Nanobody variants against a phosphotransferase EIIB domain

The starting design is a 120-residue nanobody (VHH) directed at a phosphotransferase system EIIB component type 2/3 domain-containing protein from Bacillota. Nothing here was measured: structures and binding effects alike are computed predictions.

Target sequence: MAEGKLILCVCGGGINTSLNAKNKINEYLSEQGIHDVEVIHAMIGDINPYRGRPNMVVVWMTQIDPTFDAPGVQGMSFVIGSKKAKAQLCEQIVQKLNEVCGG

Starting nanobody: QVQLVESGGGMVQPGGSLRLSCAASGFTVGNSDMSWVRRAPGKGPEWVSYIAANSGFTIYADSVKGRFTISRDNAKNTLYLQMNSLKPEDTALYYCARFEDTRRGLRIYWGQGTQVTVSS

Backbone model:
């Protein structure tokens, strides 16, 4: 089909927090047997190509951009959170992704 | 040498307020991504709030939104956390954290923490 399921992790200030979030989410998806979701990381200045993309959830490691028109979550718990907090955040992300994909 | 020294903790009744300070040396607070993190008795770390390098935009955990305010004073090289409407569940050791992006990954520098106890 046109575009698959995407989790986009976004950082702003030049630190590698979006890559950290991407890695943690991929670990969770693998543990849950979920293989149809792509996870990528990007800096805030490089995300315009994803604007308006369907089937996407954004994990913000920076201020949430309400004009981006995609569901999102604040992702700082991936950097500074317990295992439980990180798992709960992953569950929330997958739930939001399923909602936008109609599933 | 990076150092972070937290202060301003104490005992307070529910509904009370406290202001935490984090005196920094060895780096510039205004040029650093910084957070407050707390650890309740018997629990793992919980991220509380973040302030971005340069721009200074702020982010809060849902559990503290509307009650806590992170700020900084670049002239004093100090980070602050204003805590209002405190609840017993806010009881924790509060740490100031500095994030640094290195070639080997994200490094986090921690202070010793300052204790906040909310009880009647």
């Amino acid at each position: 089909m046109a575009e698959g399921k995407l989790i986009l992790c976004v950082c702003g200030g030049g630190i590698n927090t979006s890559l950290n979030a991407k890695n943690k989410i991929n670990e969770y998806l693998s543990e849950q047997g979920i293989h149809d979701v792509e996870v990528i990381h990007a800096m805030i200045g490089d995300i315009n190509p994803y604007r308006g993309r369907p089937n996407m959830v954004v994990v913000w490691m920076t201020q949430i951009d309400p004009t981006f028109d995609a569901p999102g979550v604040q992702g700082m718990s991936f950097v500074i959170g317990s295992k439980k907090a990180k798992a709960q955040l992953c569950e929330q992300i997958v739930q939001k992704l399923n909602e936008v994909c109609g599933g | 040498q990076v150092q972070l020294v937290e202060s301003g903790g104490g005992m307070v009744q529910p509904g009370g307020s406290l202001r935490l300070s984090c005196a920094a040396s060895g780096f510039t607070v205004g040029n650093s991504d910084m957070s407050w993190v707390r650890r309740a008795p018997g629990k793992g770390p919980e991220w509380v709030s973040y302030i971005a390098a340069n721009s200074g935009f702020t982010i809060y955990a849902d559990s503290v939104k509307g009650r806590f305010t992170i700020s900084r004073d670049n002239a004093k090289n100090t980070l602050y956390l204003q805590m209002n409407s405190l609840k017993p569940e806010d009881t924790a050791l509060y740490y100031c954290a500095r994030f640094e992006d290195t070639r080997r990954g994200l490094r986090i520098y921690w202070g010793q923490g300052t204790q906040v106890t909310v009880s009647s």

Numbering runs sequentially along each chain, with no antibody scheme. The nanobody's framework residues V37, W47 and W110 gather around target I80, with W47 also reaching target Q74 and M76. In CDR2, Y50 rests on target M76, F57 on target T62 and Q63, and I59 on target T62. D33 of CDR1 meets target I15, as do F99, D101 and L106 of CDR3. F99 also touches target M76, V79 and I80, L106 touches target V79, and D101 hydrogen-bonds to the backbone of target N16.

All mutations are in the nanobody, and each design is built on and compared with the best so far, the incumbent.

1. Q: Does F57L+F99L make the predicted nanobody–target association less stable? A: No, it becomes more stable. L57 keeps target Q63 but lets go of T62, while L99 retains only target I80 of the phenylalanine's partners. Framework P45 gains contact with target S82. The smaller side chains may let the nanobody settle more comfortably, though this design cannot separate their effects. Both are carried forward.

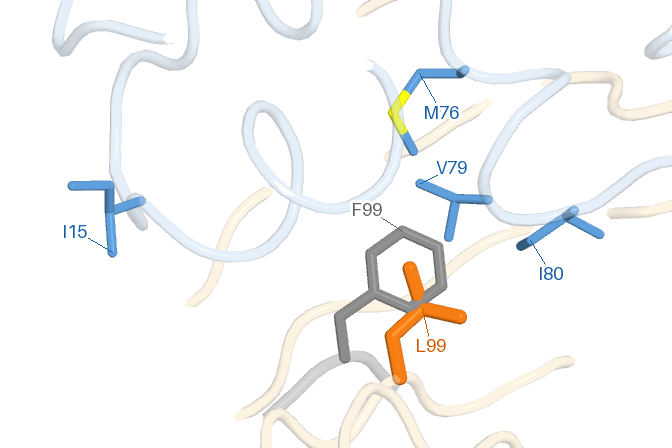
F99L beside target I15, M76, V79 and I80, with the old side chain gray, the new one orange and target residues blue. In every panel, a dashed line is a polar contact in that particular model; the text counts only contacts that most of the models share.

2. Q: How does L106I look for binding? A: Promising: predicted binding improves. In the incumbent, this CDR3 leucine touches only target V79, whereas isoleucine also reaches T17 and N20 on a target helix. The side chains are the same size, so the branch nearer the backbone probably fits this surface better. L106I is kept.

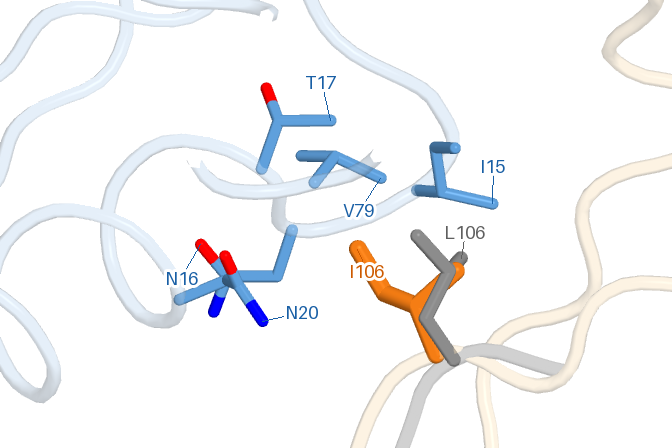
L106I with target I15, N16, T17, N20 and V79.

3. Q: Weaker or stronger: the nanobody with A52F? A: Much stronger, by prediction. The CDR2 alanine has no lasting contact with the target, but phenylalanine reaches target T62. Nanobody W47 gains target S77, while I59 loses target M76. The ring plausibly fills space that a methyl group leaves empty. A52F joins the incumbent.

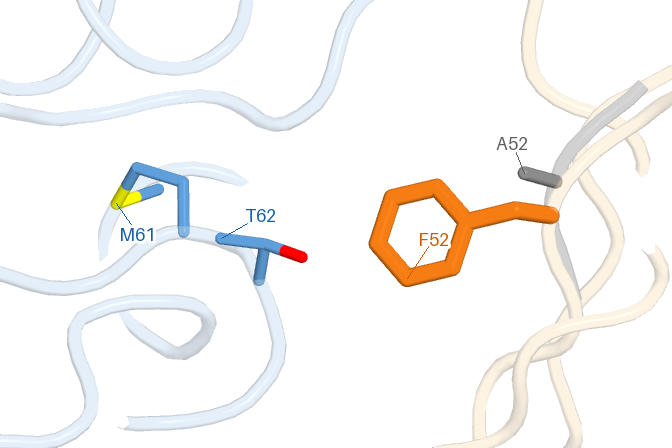
A52F beside target M61 and T62.

4. Q: Does modelled binding survive Y50D+I59Y intact? A: No, it weakens greatly. In CDR2, D50 still touches target M76, while Y59 trades target Q63 for packing and a backbone hydrogen bond at target I64. The nanobody shifts, forming hydrogen bonds to target Q63 and G14 but losing contacts with target I15 and S77. A carboxylate is probably a poor neighbour for methionine, although either mutation could be responsible. Neither is kept.

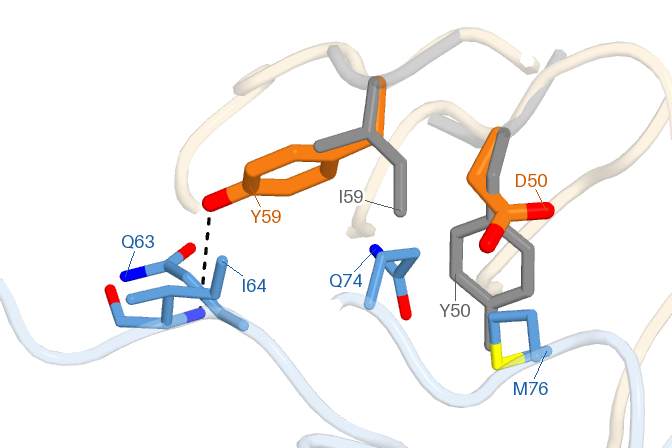
Y50D+I59Y with target Q63, I64, Q74 and M76, the old nanobody laid onto the new pose.

5. Q: Does the Y50L+F52W design show enhanced predicted affinity over the incumbent? A: No, sharply diminished. L50 only grazes target M76, where tyrosine sat firmly, and W52 contacts target G13, I15 and T17 in place of T62. Nanobody D33 gains a hydrogen bond to the backbone of target I15 and I59 picks up target M76, but W47 loses target S77. The new contacts apparently cannot replace the original aromatic packing. The incumbent stands.

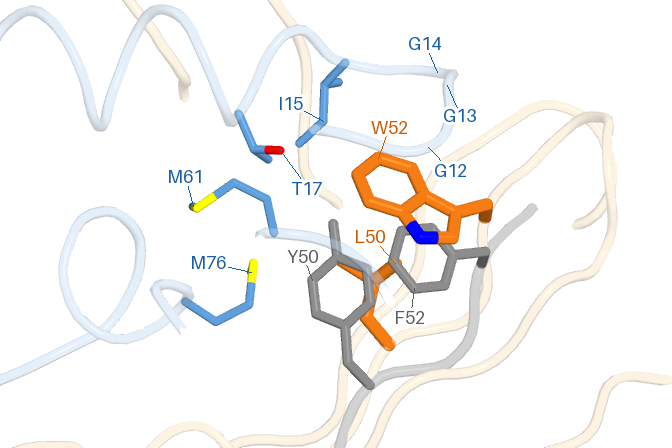
Y50L+F52W with target residues including G13, I15, T17, M61 and M76.

6. Q: Which direction does computed affinity move with F52W+L99M? A: Steeply downward. W52 keeps target T62, adds target M61 and M76, and hydrogen-bonds to the backbone of target G13. M99 touches target I15 and I80 just as leucine does. These contacts do not explain the drop; the bulkier ring may fit with strain, or flexible methionine may cost more to hold still. Both are discarded.

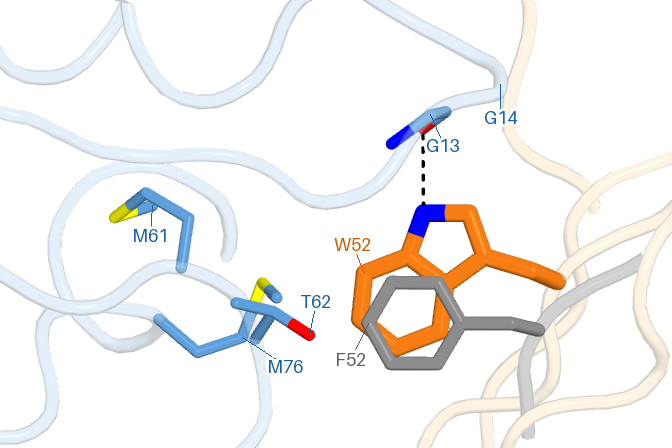
F52W with target G13, G14, M61, T62 and M76.

7. Q: Does I106F make the modelled association less stable? A: Yes, it becomes less stable. Phenylalanine keeps target I15, N20 and V79 but misses T17. Nanobody D101 loses its hydrogen bond to target N16, and L99 loses target I80, suggesting that the ring unsettles neighbouring parts of CDR3. Isoleucine stays.

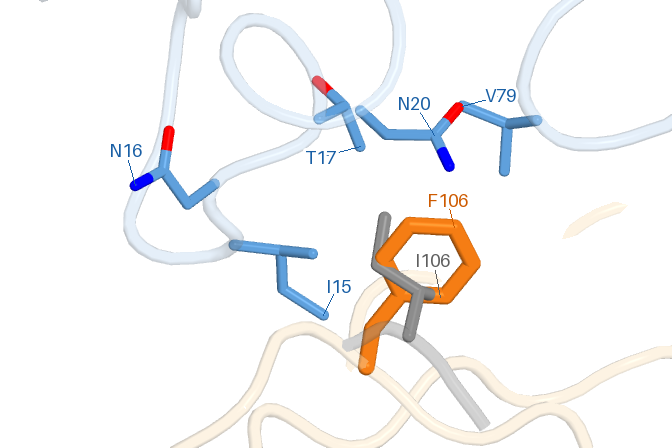
I106F with target I15, N16, T17, N20 and V79.

8. Q: How does G30S look for binding? A: Unremarkable, with predicted binding about the same. Neither glycine nor serine at this CDR1 position makes a persistent target contact, so the added hydroxyl presumably has nothing to engage. The incumbent keeps glycine.

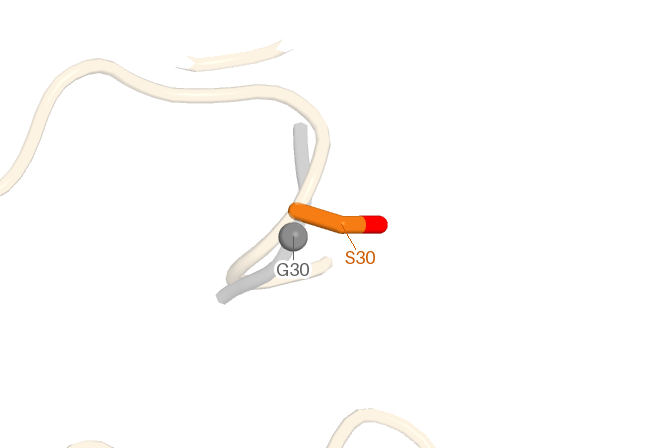
G30S, with no target residue near enough to draw.

9. Q: Weaker or stronger: the nanobody with T102S? A: Neither, according to the prediction. Although it adjoins nanobody D101 in CDR3, this position forms no regular contact with the target as either residue. Threonine's extra methyl group seems to matter little, and the mutation is not adopted.

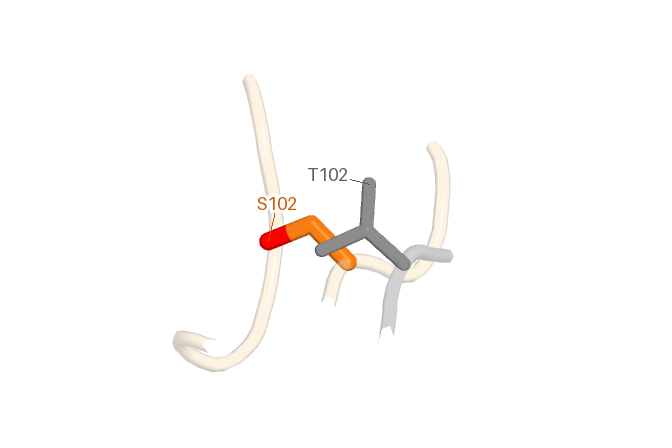
T102S, with no target residue close enough to show.

10. Q: Does predicted binding survive L57F intact? A: No, it weakens. Restoring the starting phenylalanine in CDR2 leaves target Q63 as the partner, so the contacts offer no explanation. The reversal does isolate one mutation from design 1, showing that leucine is preferred here in the present background. L57 remains.

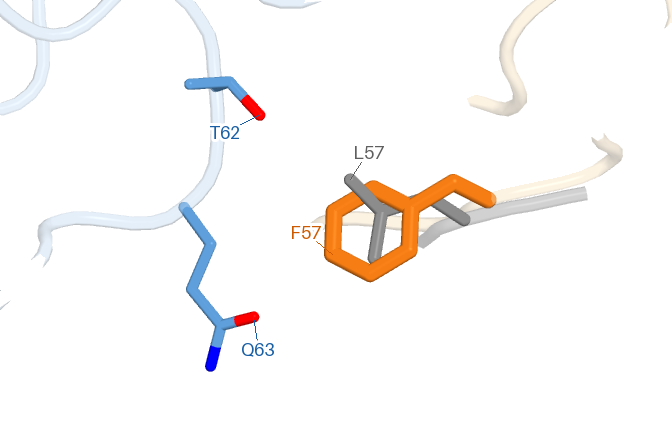
L57F beside target T62 and Q63.

11. Q: Does the S35Q design show enhanced computed affinity over the incumbent? A: No, greatly diminished. The CDR1 serine merely brushes target I80, and glutamine does no more against target M76 and I80. Around it, nanobody W47 and L99 lose target I80 as I108 and W110 gain it, and W47 also loses target S77. The longer polar side chain probably disturbs its neighbours' packing. Serine stays.

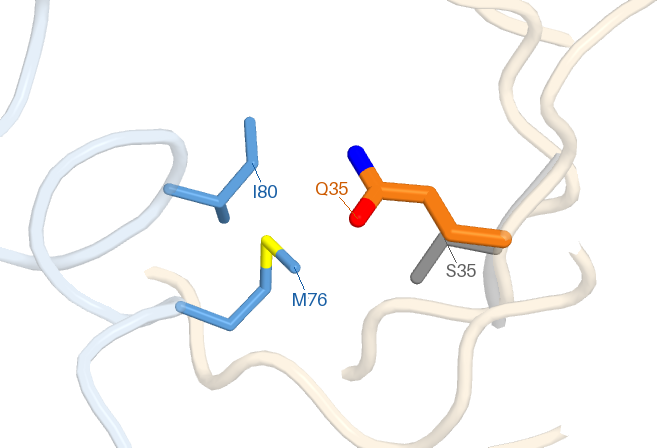
S35Q beside target M76 and I80.

12. Q: Which direction does predicted affinity move with D33M? A: Upward. Both CDR1 residues lie against target I15, but methionine offers that hydrophobic side chain a nonpolar partner, plausibly avoiding the cost of stripping water from a charge. Nanobody Y50 gains a hydrogen bond to the backbone of target M76, and Y50 and I108 take up target I80 as L99 releases it. D33M is carried forward.

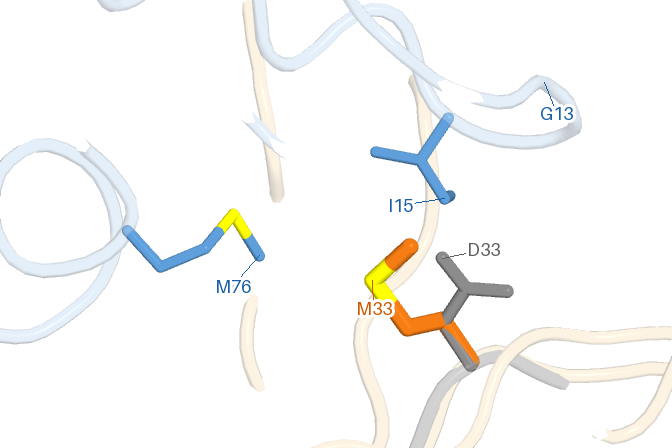
D33M with target G13, I15 and M76.

13. Q: Does M33V make the computed association less stable? A: Yes, stability falls. Valine still touches target I15, and nanobody L99 now does too, so no lost contact accounts for the result. Being nonpolar appears not to be enough; methionine's length and flexibility may give a closer fit. M33 is retained.

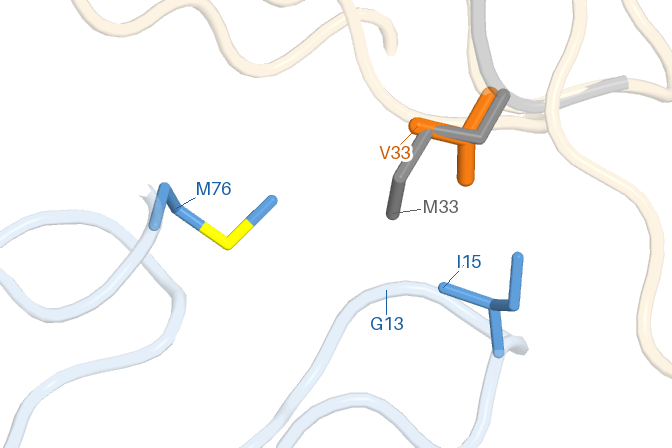
M33V with target G13, I15 and M76.

14. Q: How does S35V+D101I look for binding? A: Very poor; predicted binding deteriorates badly. V35 makes fuller contact with target I80 than serine does. I101 touches target G14 and N16 but gives up target I15 and the hydrogen bond to N16, which its side chain cannot form. Nanobody M33 and I106 also lose target I15, and Y50 loses target I80. A looser hold on the target's I15 loop is a likely cause, but neither mutation is isolated. Both are dropped.

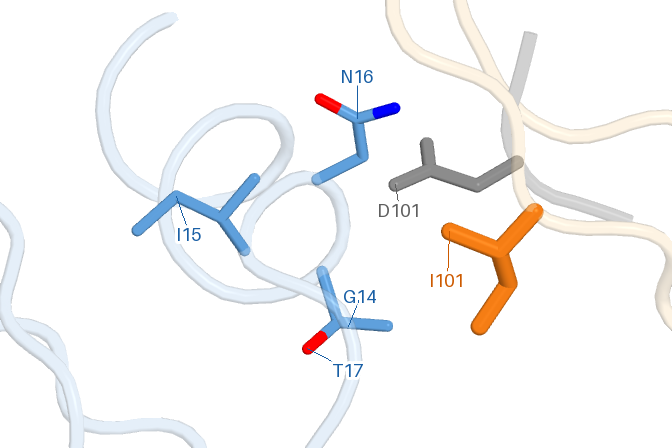
D101I with target G14, I15, N16 and T17.

15. Q: Weaker or stronger: the nanobody with Y50M? A: Far weaker, as modelled. Methionine still meets target M76, but lacks tyrosine's hydrogen bond to that backbone and its contact with target I80. Nanobody W47 also loses its packing and hydrogen bond at target S77. This single mutation suggests that the site needs tyrosine's combination of a broad ring and a hydroxyl. Y50 stays.

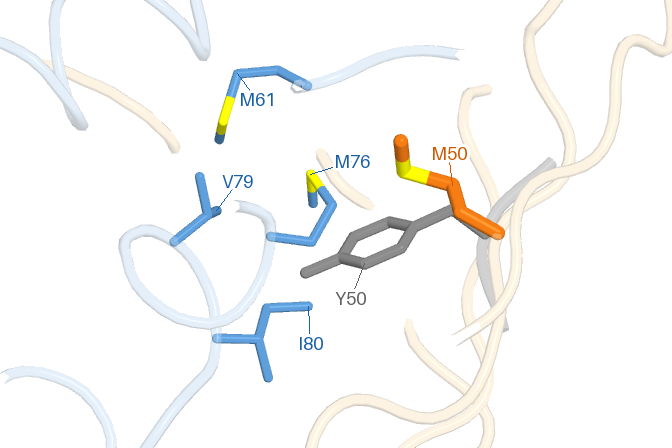
Y50M with target M61, M76, V79 and I80.

16. Q: Does computed binding survive I59L+D101T intact? A: No, it weakens. L59 keeps target Q63 and M76 and adds T62. T101 only skims target G14, I15 and N16, without aspartate's packing or hydrogen bond. A carboxylate suits a backbone NH, which makes D101T the likelier cause, though I59L may contribute. The incumbent is unchanged.

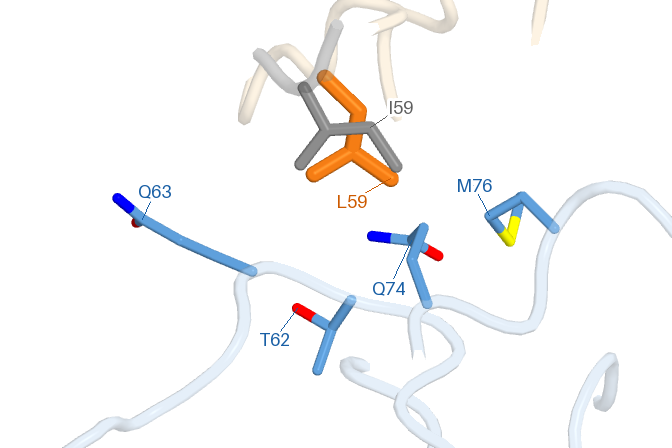
I59L with target T62, Q63, Q74 and M76.

17. Q: Does the F52V design show enhanced predicted affinity over the incumbent? A: No, much diminished. Valine fails to reach target T62. Nanobody Y50 moves its hydrogen bond from the backbone of target M76 to that of M61, and W47 loses target S77. Like alanine before it, valine seems too short to fill this space. F52 is retained.

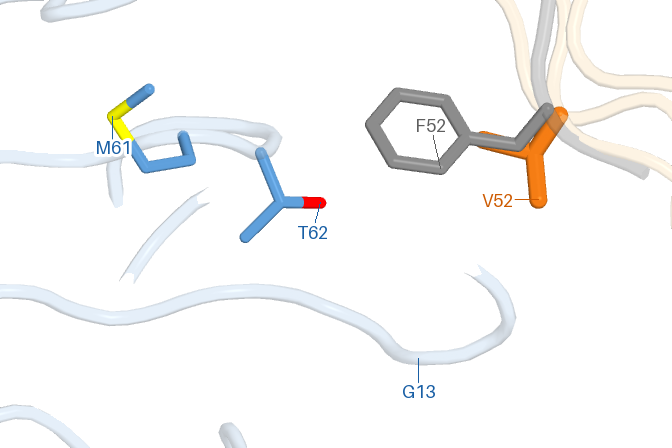
F52V with target G13, M61 and T62.

18. Q: Which direction does modelled affinity move with E100D+I106D? A: Downward. In CDR3, D100 loses glutamate's glancing touch on target I15, and D106 gives up all of isoleucine's packing against target I15, T17, N20 and V79. Nanobody D101 also detaches from target N16. Position 106 loses more and is the likelier cause. Neither mutation is kept.

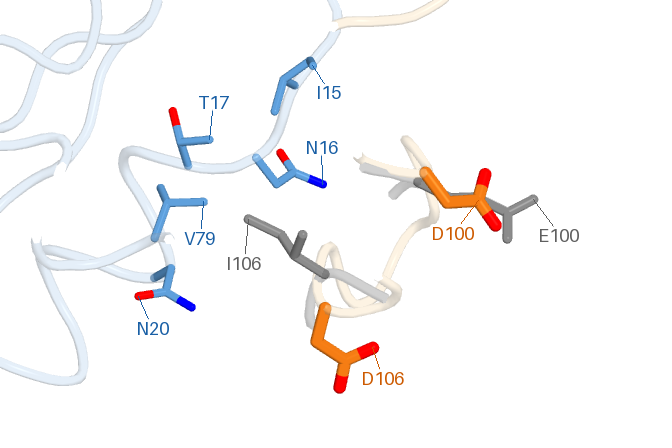
E100D+I106D with target I15, N16, T17, N20 and V79.

19. Q: Does I106D alone make the predicted association less stable? A: Yes, it becomes less stable. Aspartate again holds none of isoleucine's partners, and nanobody D101 again loses its packing and hydrogen bond at target N16, although M33 gains target M76. I106D thus does harm without E100D, probably because a short charged side chain suits this partly hydrophobic patch poorly. Isoleucine stays.

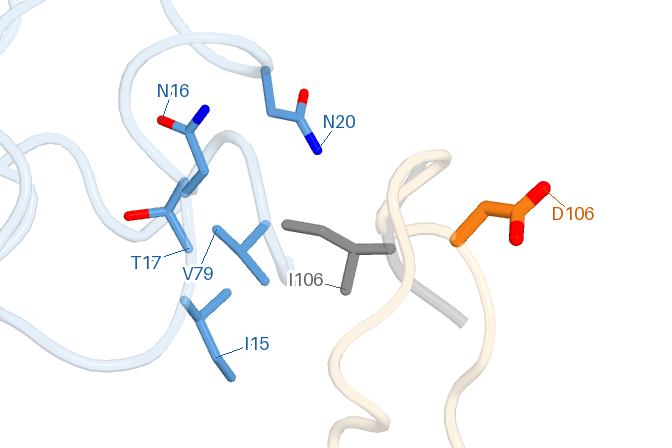
I106D with target I15, N16, T17, N20 and V79.

The best overall is design 12, which carries D33M+A52F+F57L+F99L+L106I. Its interface is modelled with confidence, and it is predicted to bind far better than the start.

Final nanobody: QVQLVESGGGMVQPGGSLRLSCAASGFTVGNSMMSWVRRAPGKGPEWVSYIFANSGLTIYADSVKGRFTISRDNAKNTLYLQMNSLKPEDTALYYCARLEDTRRGIRIYWGQGTQVTVSS

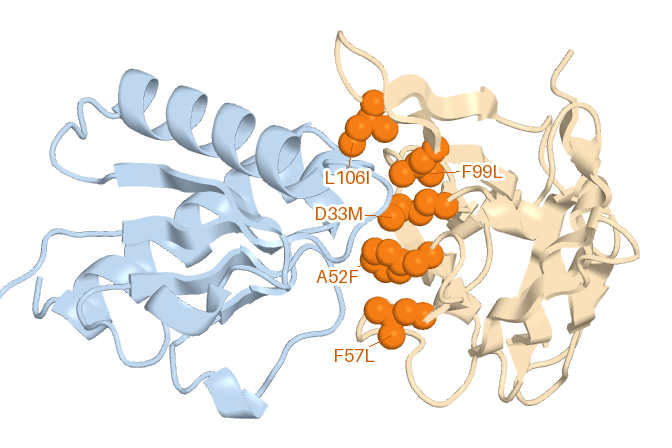
The whole final complex, with the target pale blue, the nanobody pale orange and the side chains that differ from the start as orange spheres.

What does this target want from a binder? The predictions favor closely fitted nonpolar packing, supported by hydrogen bonds to the target's backbone. Around target M76, S77 and I80, they favor tyrosine at nanobody position 50 alongside W47, with V37, I108 and W110 also covering target I80 and P45 meeting target S82. Against target T62 they favor phenylalanine at position 52, and against target Q63, leucine over phenylalanine at 57.

Around target I15, the preferred residues are methionine at 33 and isoleucine at 106, the latter also spanning target T17, N20 and V79. Aspartate at 101 looks worth keeping for its hydrogen bond to target N16, although it is replaced only alongside other mutations. Leucine at 99 is likewise never tested alone, and serine at 30 or 102 makes little difference.

The predictions argue against replacing Y50, shrinking F52, putting glutamine at 35, using aspartate or valine at 33, and using aspartate or phenylalanine at 106. Tryptophan at 52 fares badly in both paired designs despite touching more of the target, so extra contact alone is no reason to prefer a larger side chain.